Target, acetoacetyl-CoA reductase from Pseudomonadota: MSKNALVTGAKGGIGSSITKGLVDAGYRVIATYYPSGEAKAKEWFKENNYSEDQVRLFPLDVTDAAYCQEALATLLQEEGNIDVLVNNAGITRDTTFKRMTKDQWDEVITTNLNSLFNVTQPLFAAMCERGNARIINISSVNGLKGQFGQANYSAAKAGMIGFTKAWQQKVRVLA

Starting binder, a nanobody: EVQLVESGGGLVQAGGSLRLSCVASGIDLGDFMSAWYRQPPGNERDWVATILGDLTFYADSVKGRFTVSRDNAKNTLYLQMNSLEPEDTATYYCWDALDNIWGQGTLVTVSS

The two are predicted to dock like this:
Amino acid sequence: MSKNALVTGAKGGIGSSITKGLVDAGYRVIATYYPSGEAKAKEWFKENNYSEDQVRLFPLDVTDAAYCQEALATLLQEEGNIDVLVNNAGITRDTTFKRMTKDQWDEVITTNLNSLFNVTQPLFAAMCERGNARIINISSVNGLKGQFGQANYSAAKAGMIGFTKAWQQKVRVLA
Amino acid sequence: EVQLVESGGGLVQAGGSLRLSCVASGIDLGDFMSAWYRQPPGNERDWVATILGDLTFYADSVKGRFTVSRDNAKNTLYLQMNSLEPEDTATYYCWDALDNIWGQGTLVTVSS
């Protein structure tokens, strides 16, 4: 039975490092990209010399709950299992709070925080049945430092930490 | 400055044991992904073991003999190597996924 990992927002930064580490450890990695980014995802795949046995590129809009529900249900049927989920997709929309637009707020909250539900919930039951499944939530976006005054990013990060703490017992039970 | 420094290598007889250490500075290893690799003389670098949160993974060639662990208080990754064989002779490297950074390596020589 193959070892499968799903890494959201796999291209770039920490996502690329995690994908490499999982491939080296014998995982087949389903590497997601935002649907409009297919060309860059394919370039990334080629530049890293991955084979289709090692990495499957998979379009996933983590901000769209209905999209995630259907796409991830199909993925589970095709791949059979997800042993590791890495929630890595994230963005920044840095500005001062005084100048922050509602869109800059919503984009960050939706991408960095709501995506945890959108991606994790459809996979959760199947991952529980596997017994050794692990969920890793990445709170750092593209190595971003200097989040001072970034209210949108800080709020999403705090929510992600709270979300991760809620799952600790369920992960241990499955192991 | 982010740095990984391995230590604990040396010459050991077949059947012996060594514990390698990898001390991180400038970065917190935390519960993220860290790994050990090795490069045998004249060969390419091979994966040995990975720690990801509380999960550990091992190459088939070392399973049951090697144990990877992490001490977050000391910011240190360990590789306990037991029942060493001459085929384990290599330069051992630690790697951390967060910054995609490698140590400089520590040489392990296993004599028959």

Residues are numbered sequentially along each chain, not by an antibody scheme. The target site pairs a helical face, running from Ile14 to Ala25, with strand residues including Arg134, Ile136, Ile138, Arg172 and Leu174. Tyr27 and Lys170 lie in loops. The nanobody meets the helix with CDR1, CDR3 and framework residues, while CDR2 reaches the strands and Tyr27.

Every structure here, and the effect of every change, is computed rather than measured. Each trial is compared with the working design, the best so far.

## Trial 1: position 97

Is predicted binding preserved, improved or reduced with isoleucine in place of Ala97 in CDR3?

Prediction: Greatly reduced.

The binder's Ala97 lies against the target's Ser17 and hydrogen-bonds to it through the backbone. The variant has no reliable placement on the target. A branched side chain may be too bulky for so close an approach. Alanine stays.

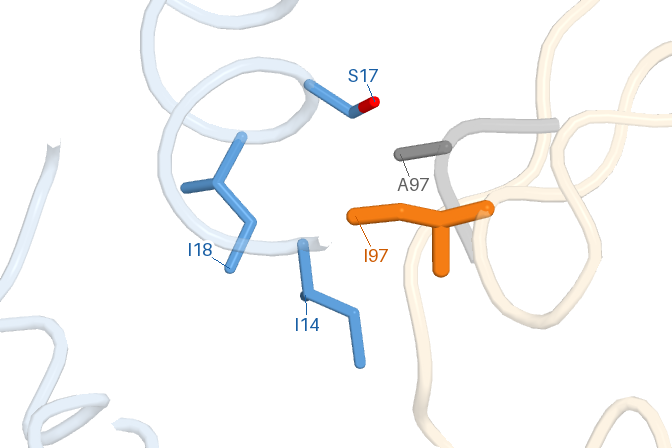
Isoleucine in place of Ala97 near the target's Ile14, Ser17 and Ile18, with the old side chain gray, the new one orange and target residues blue. Dashes in these pictures mark polar contacts in a single prediction; some don't hold up in repeat predictions, and the text doesn't count them.

## Trial 2: positions 33 and 97

Do leucine in place of Met33 in CDR1 and valine in place of Ala97 improve modelled complementarity with the target?

Prediction: No, binding worsens.

The binder's Met33 rests on the target's Gly21 and Leu22. Both changes put branched side chains against the helix, possibly crowding it, but the variant's position is uncertain and neither change can be singled out. Both are dropped.

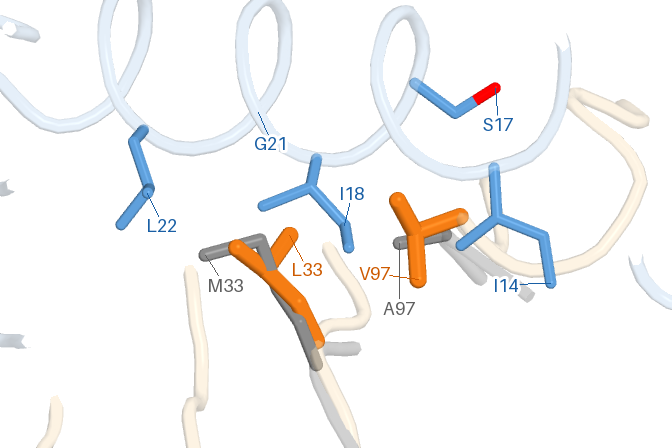
Leucine in place of Met33 and valine in place of Ala97, with the target's Ser17, Gly21 and Leu22.

## Trial 3: positions 95 and 98

Are leucine in place of Trp95 and valine in place of Leu98, both in CDR3, expected to enhance or reduce affinity?

Prediction: Expected to reduce it sharply.

The binder's Trp95 covers the target's Ser17 and Gly21, and its Leu98 touches the target's Ile14. Glycine leaves a helix surface open to a broad ring. Shrinking both side chains plausibly gives up that coverage, though no dependable structure emerges. Neither is kept.

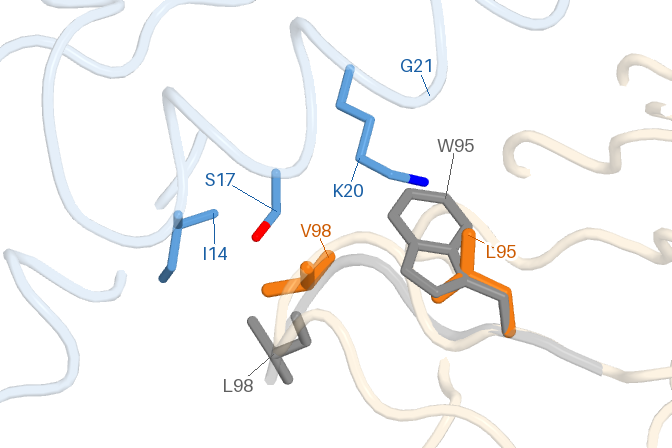
Leucine in place of Trp95 and valine in place of Leu98, laid onto the earlier pose by the target's Ile14, Ser17 and Gly21.

## Trial 4: positions 54 and 57

Is the variant with glutamate in place of Asp54 and tyrosine in place of Phe57, both in CDR2, predicted to be a stronger binder?

Prediction: No, it binds about as well.

Glutamate keeps the salt bridge to the target's Arg134. Tyrosine preserves phenylalanine's contact with the target's Tyr27, adds a hydrogen bond to it and reaches Ala25. Elsewhere, the binder's Phe32 and Asn100 gain contacts, but Ala97 loses its hydrogen bond and Leu98 leaves the target's Ile14. Gains and losses may cancel, and the working design stands.

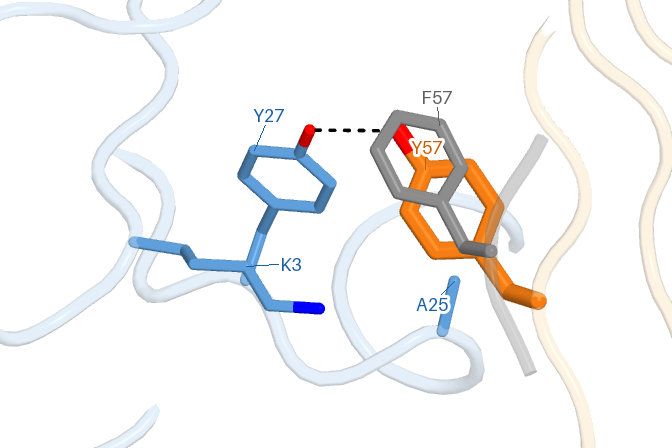
Tyrosine in place of Phe57, with the target's Lys3, Ala25 and Tyr27.

## Trial 5: positions 54 and 97

What would you expect asparagine in place of Asp54, with isoleucine in place of Ala97, to do to binding strength?

Prediction: Probably weaken it greatly.

Asparagine lacks the charge that pairs with the target's Arg134, and the variant cannot be placed with confidence. Yet isoleucine alone gives a large predicted loss in trial 1, so this says little about asparagine. Both are discarded.

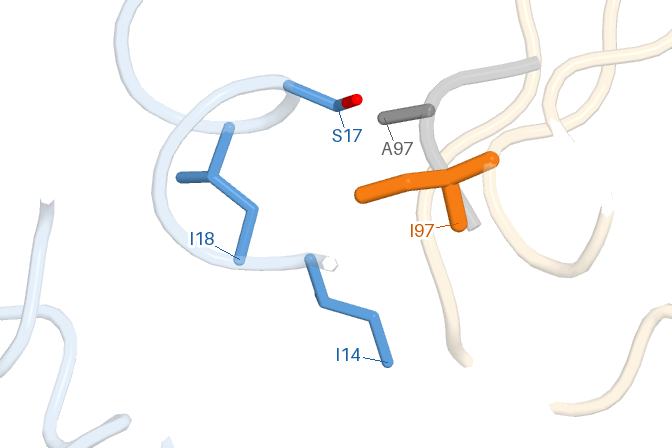
Isoleucine in place of Ala97, beside the target's Ile14, Ser17 and Ile18.

## Trial 6: position 50

Is predicted binding preserved, improved or reduced with tryptophan in place of Thr50 in CDR2?

Prediction: Reduced.

The binder's Thr50 only grazes the target's Ala25. Tryptophan yields no settled arrangement, suggesting that a light contact need not mean room for a large ring. Threonine remains.

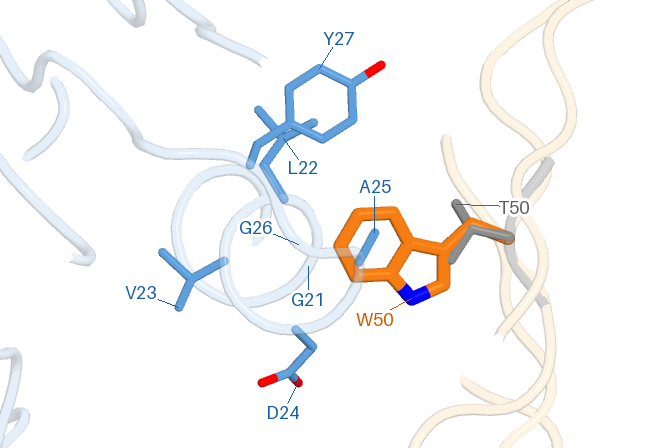
Tryptophan in place of Thr50, laid onto the earlier pose beside target residues Gly21 through Tyr27.

## Trial 7: positions 53 and 95

Do asparagine in place of Gly53 in CDR2 and tyrosine in place of Trp95 improve modelled complementarity?

Prediction: No, binding worsens considerably.

The binder's Gly53 has no consistent target contact, whereas Trp95 lies across the helix. Tyrosine's smaller ring may cover the target's Ser17 and Gly21 less well, but without a trustworthy structure asparagine could equally be responsible. Neither carries forward.

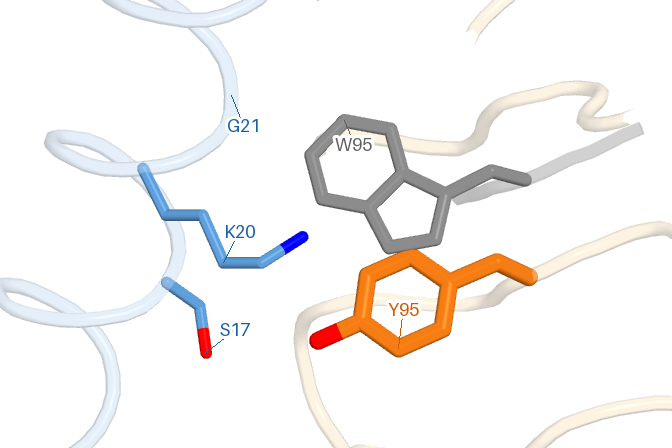
Tyrosine in place of Trp95, with the target's Ser17, Lys20 and Gly21.

## Trial 8: positions 50 and 54

Are valine in place of Thr50 and serine in place of Asp54 expected to enhance or reduce affinity?

Prediction: Expected to reduce it sharply.

Valine keeps threonine's shape near the target's Ala25 but lacks its hydroxyl. Serine cannot form a salt bridge with the target's Arg134. The missing charge is a plausible cause, though the changes are not separated and the variant's placement is unresolved. Both are dropped.

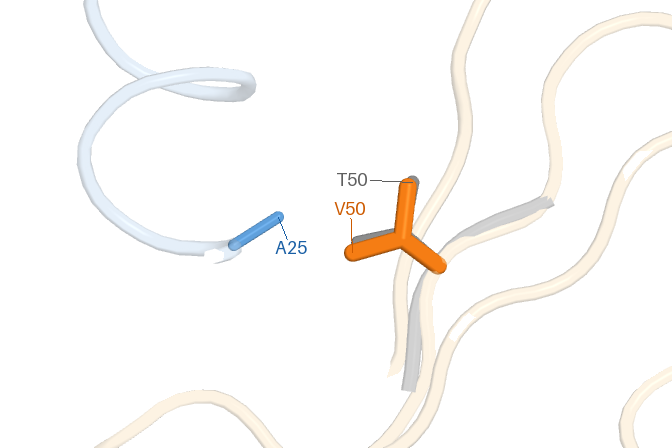
Valine in place of Thr50, laid onto the earlier pose near the target's Ala25.

## Trial 9: position 57

Is the variant with only tyrosine in place of Phe57 predicted to be a stronger binder?

Prediction: Yes, stronger.

The ring still lies against the target's Tyr27, now with a hydrogen bond to it and a contact with Ala25. The binder's Phe32 also gains the target's Ile136. The hydroxyl seems to add a polar link without sacrificing aromatic contact. By comparison, glutamate at 54 apparently offsets this benefit in trial 4. Tyr57 enters the working design.

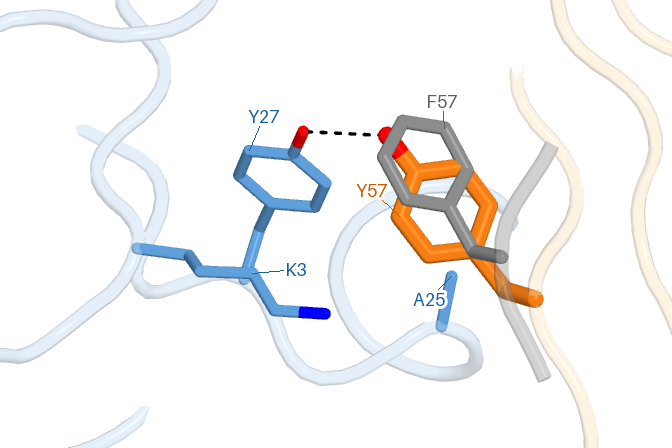
Tyrosine in place of Phe57, next to the target's Lys3, Ala25 and Tyr27.

## Trial 10: position 52

What would you expect alanine in place of Leu52 in CDR2 to do to binding strength?

Prediction: Probably weaken it greatly.

The binder's Leu52 makes a hydrophobic contact with the target's Ile136. Alanine's methyl group is likely too short to fill that space, and the variant finds no convincing fit. Leucine stays.

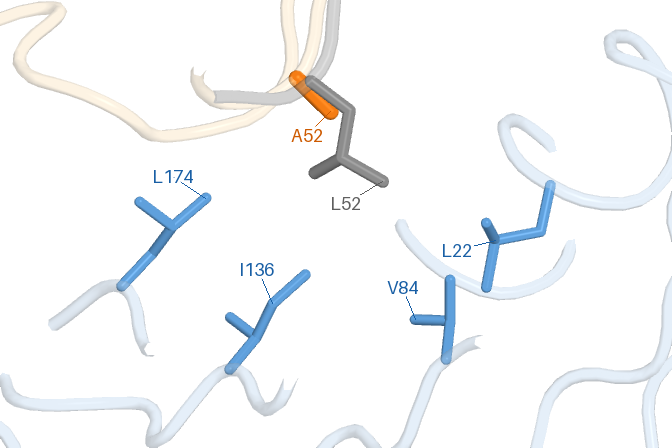
Alanine in place of Leu52, laid onto the earlier pose among the target's Leu22, Val84, Ile136 and Leu174.

## Trial 11: positions 32 and 55

Is predicted binding preserved, improved or reduced with alanine in place of Phe32 in CDR1 and isoleucine in place of Leu55 in CDR2?

Prediction: Greatly reduced.

The binder's Phe32 spans the target's Ile18, Ile136 and Ile138, while Leu55 leans on the target's Arg134. Removing the ring probably empties a hydrophobic patch, though isoleucine's different branching may contribute. The variant's position is unclear, and neither change is kept.

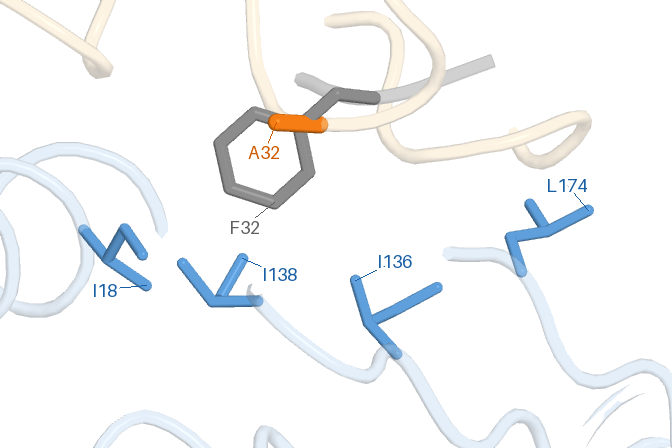
Alanine in place of Phe32, with the target's Ile18, Ile136, Ile138 and Leu174.

## Trial 12: positions 54 and 100

Do tyrosine in place of Asp54 and tyrosine in place of Asn100 in CDR3 improve modelled complementarity?

Prediction: No, binding worsens considerably.

In the working design, Asp54 pairs with the target's Arg134 and Arg172, and Asn100 touches the target's Ser17. The changes remove a well-matched charge and add bulk at both places. Either could explain why no reliable complex emerges. Both are discarded.

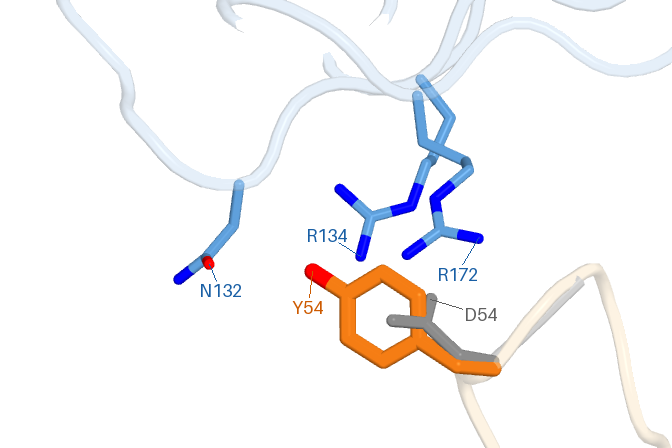
Tyrosine in place of Asp54, laid onto the earlier pose by the target's Asn132, Arg134 and Arg172.

## Trial 13: positions 53 and 57

Are valine in place of Gly53 and threonine in place of Tyr57 expected to enhance or reduce affinity?

Prediction: Expected to enhance it.

Where glycine merely brushes the target's Leu174, valine sits against Ile136 and Arg172. Threonine gives up the contacts with the target's Tyr27 and only skims Lys3 and Ala25. The binder's Asp31 also leaves the target's Leu174, and its Tyr37 loses a hydrogen bond to Lys20. Valine's new packing may outweigh these losses, although it is not tested alone. Both changes join the working design.

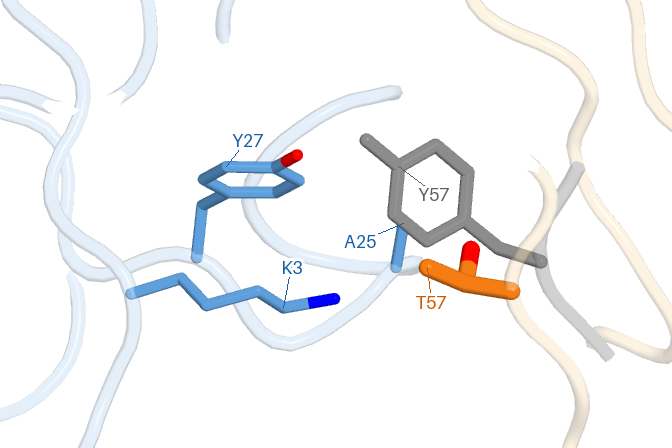
Threonine in place of Tyr57, with the target's Lys3, Ala25 and Tyr27.

## Trial 14: positions 57 and 99

Is the variant with tyrosine in place of Thr57 and glycine in place of Asp99 in CDR3 predicted to be a stronger binder?

Prediction: Yes, stronger.

Tyrosine recovers its contacts with the target's Ala25 and Tyr27, hydrogen bond included, and the binder's Leu52 moves from the target's Ile136 to Tyr27. Position 99 has no regular target contact before or after. Tyrosine is the likelier contributor, given trial 9, but glycine could alter the loop. Both are kept.

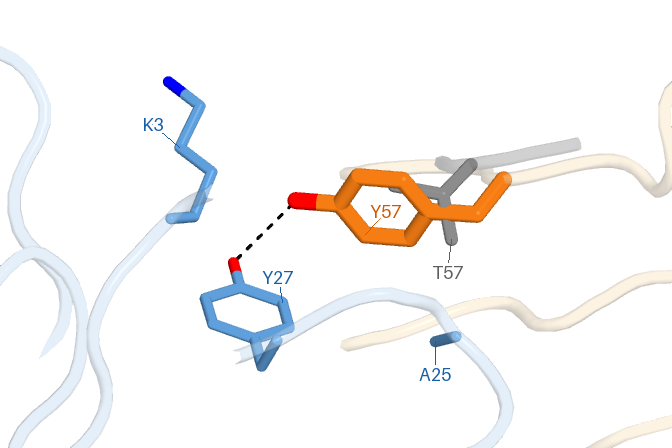
Tyrosine in place of Thr57, beside the target's Lys3, Ala25 and Tyr27.

## Trial 15: positions 55 and 95

What would you expect lysine in place of Leu55, with tyrosine in place of Trp95, to do to binding strength?

Prediction: Probably weaken it greatly.

Lysine trades leucine's contact with the target's Arg134 for a hydrogen bond to the backbone of Asn132, bringing positive charge to an already basic region. Tyrosine loses the target's Gly21 and hardly reaches Ser17. Both effects could matter, and neither change is retained.

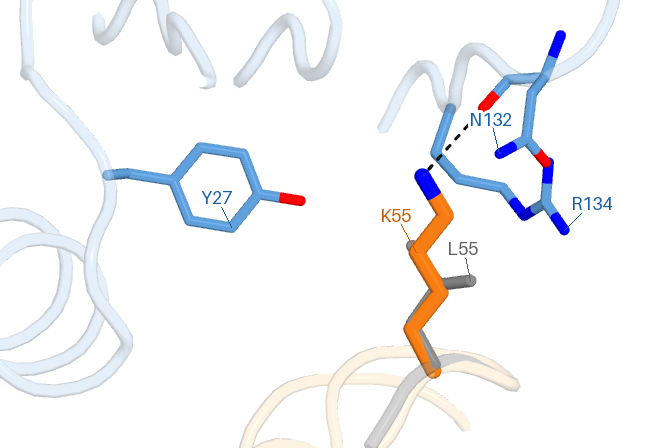
Lysine in place of Leu55, with the target's Tyr27, Asn132 and Arg134.

## Trial 16: positions 27 and 32

Is predicted binding preserved, improved or reduced with glutamine in place of the binder's Ile27 and leucine in place of Phe32, both in CDR1?

Prediction: Reduced.

Neither side chain at binder position 27 consistently meets the target. Leucine holds the target's Ile18, Ile136 and Ile138 but misses Leu174, which phenylalanine now reaches. The binder's Thr50 loses the target's Ala25, and Leu52 swaps Tyr27 for Ile136. Leucine may underfill the patch, though an indirect effect of glutamine remains possible. Both are dropped.

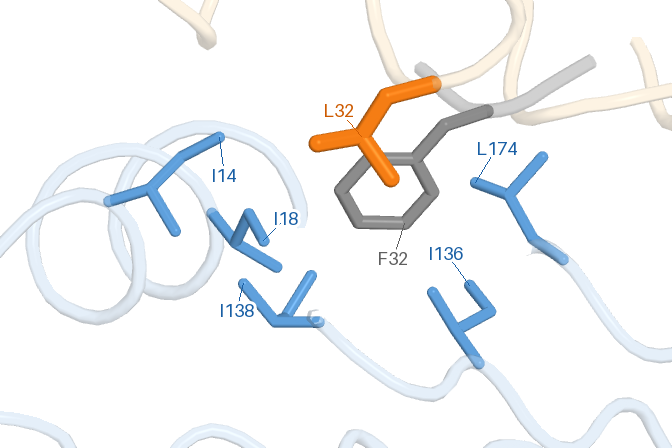
Leucine in place of Phe32, among the target's Ile18, Ile136, Ile138 and Leu174.

## Trial 17: positions 53 and 57

Do arginine in place of Val53 and leucine in place of Tyr57 improve modelled complementarity?

Prediction: No, binding worsens considerably.

Arginine keeps the target's Ile136 but loses Arg172, perhaps through charge repulsion. Leucine touches the target's Tyr27 without the hydrogen bond or the Ala25 contact. Other contacts rearrange, with the binder's Phe32 losing Ile136. Since trial 13 tolerates losing tyrosine, arginine is suspect, but it is not isolated. The working design stands.

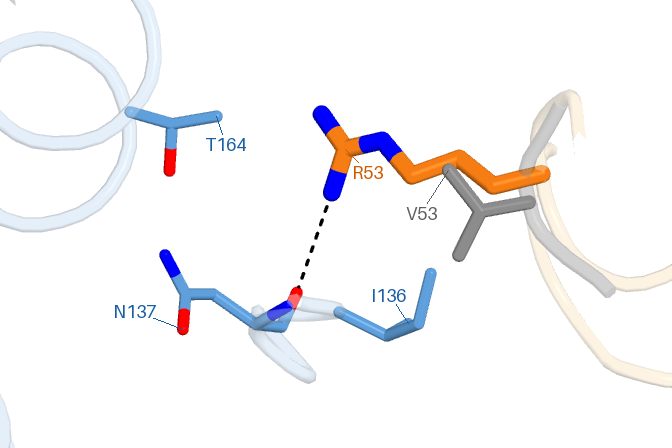
Arginine in place of Val53, with the old binder laid onto the new pose near the target's Ile136, Asn137 and Thr164.

## Trial 18: positions 32 and 52

Are tyrosine in place of Phe32 and isoleucine in place of Leu52 expected to enhance or reduce affinity?

Prediction: Expected to reduce it sharply.

The binder shifts on the target. Tyrosine keeps the target's Ile136 and Ile138 but loses Ile18 and Leu174, while isoleucine still meets Tyr27. A hydroxyl may sit poorly in this hydrophobic patch, or the altered branching at 52 may drive the shift. Neither change is kept.

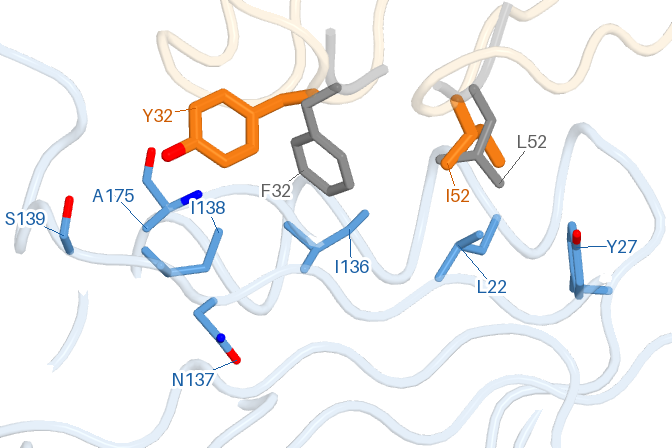
Tyrosine in place of Phe32 and isoleucine in place of Leu52, with the target's Leu22, Tyr27, Ile136 and Ile138.

## The final design

The best design comes from trial 14, with valine in place of Gly53, tyrosine in place of Phe57 and glycine in place of Asp99. It is predicted to bind far better than the start, with a confidently modelled interface.

Final sequence: EVQLVESGGGLVQAGGSLRLSCVASGIDLGDFMSAWYRQPPGNERDWVATILVDLTYYADSVKGRFTVSRDNAKNTLYLQMNSLEPEDTATYYCWDALGNIWGQGTLVTVSS

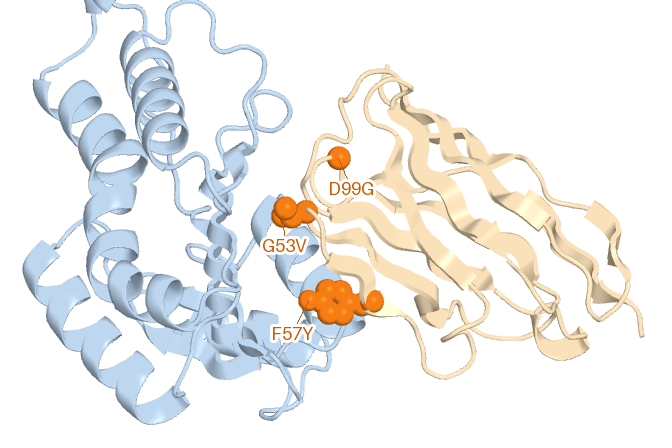
The whole final complex, with the target pale blue, the binder pale orange and side chains that differ from the start as orange spheres.

## What this target wants

Along the target's helix, the predictions favor tryptophan at binder position 95 over Ser17 and Gly21, methionine at 33 against Ile18, Gly21 and Leu22, and a small alanine at 97, whose backbone hydrogen-bonds to Ser17. The binder's Tyr37 and Trp47 meet the target's Asp24 throughout the change from starting to final design, but are never varied.

Toward the strands, they favor hydrophobic side chains: phenylalanine at 32 across the target's Ile18, Ile136, Ile138 and Leu174, valine at 53 against Ile136 and Arg172, and leucine at 55 along Arg134. Aspartate at 54 supplies the countercharge, finally pairing with the target's Arg134 and Lys170. Beside the target's Tyr27, they favor leucine at 52 and tyrosine at 57. Gly99 has no demonstrated role.

Single changes argue against isoleucine at 97, tryptophan at 50 and alanine at 52. Paired changes suggest, less firmly, avoiding smaller side chains at 32 and 95, a hydroxyl at 32, loss of the negative charge at 54, and positive charge at 53 or 55.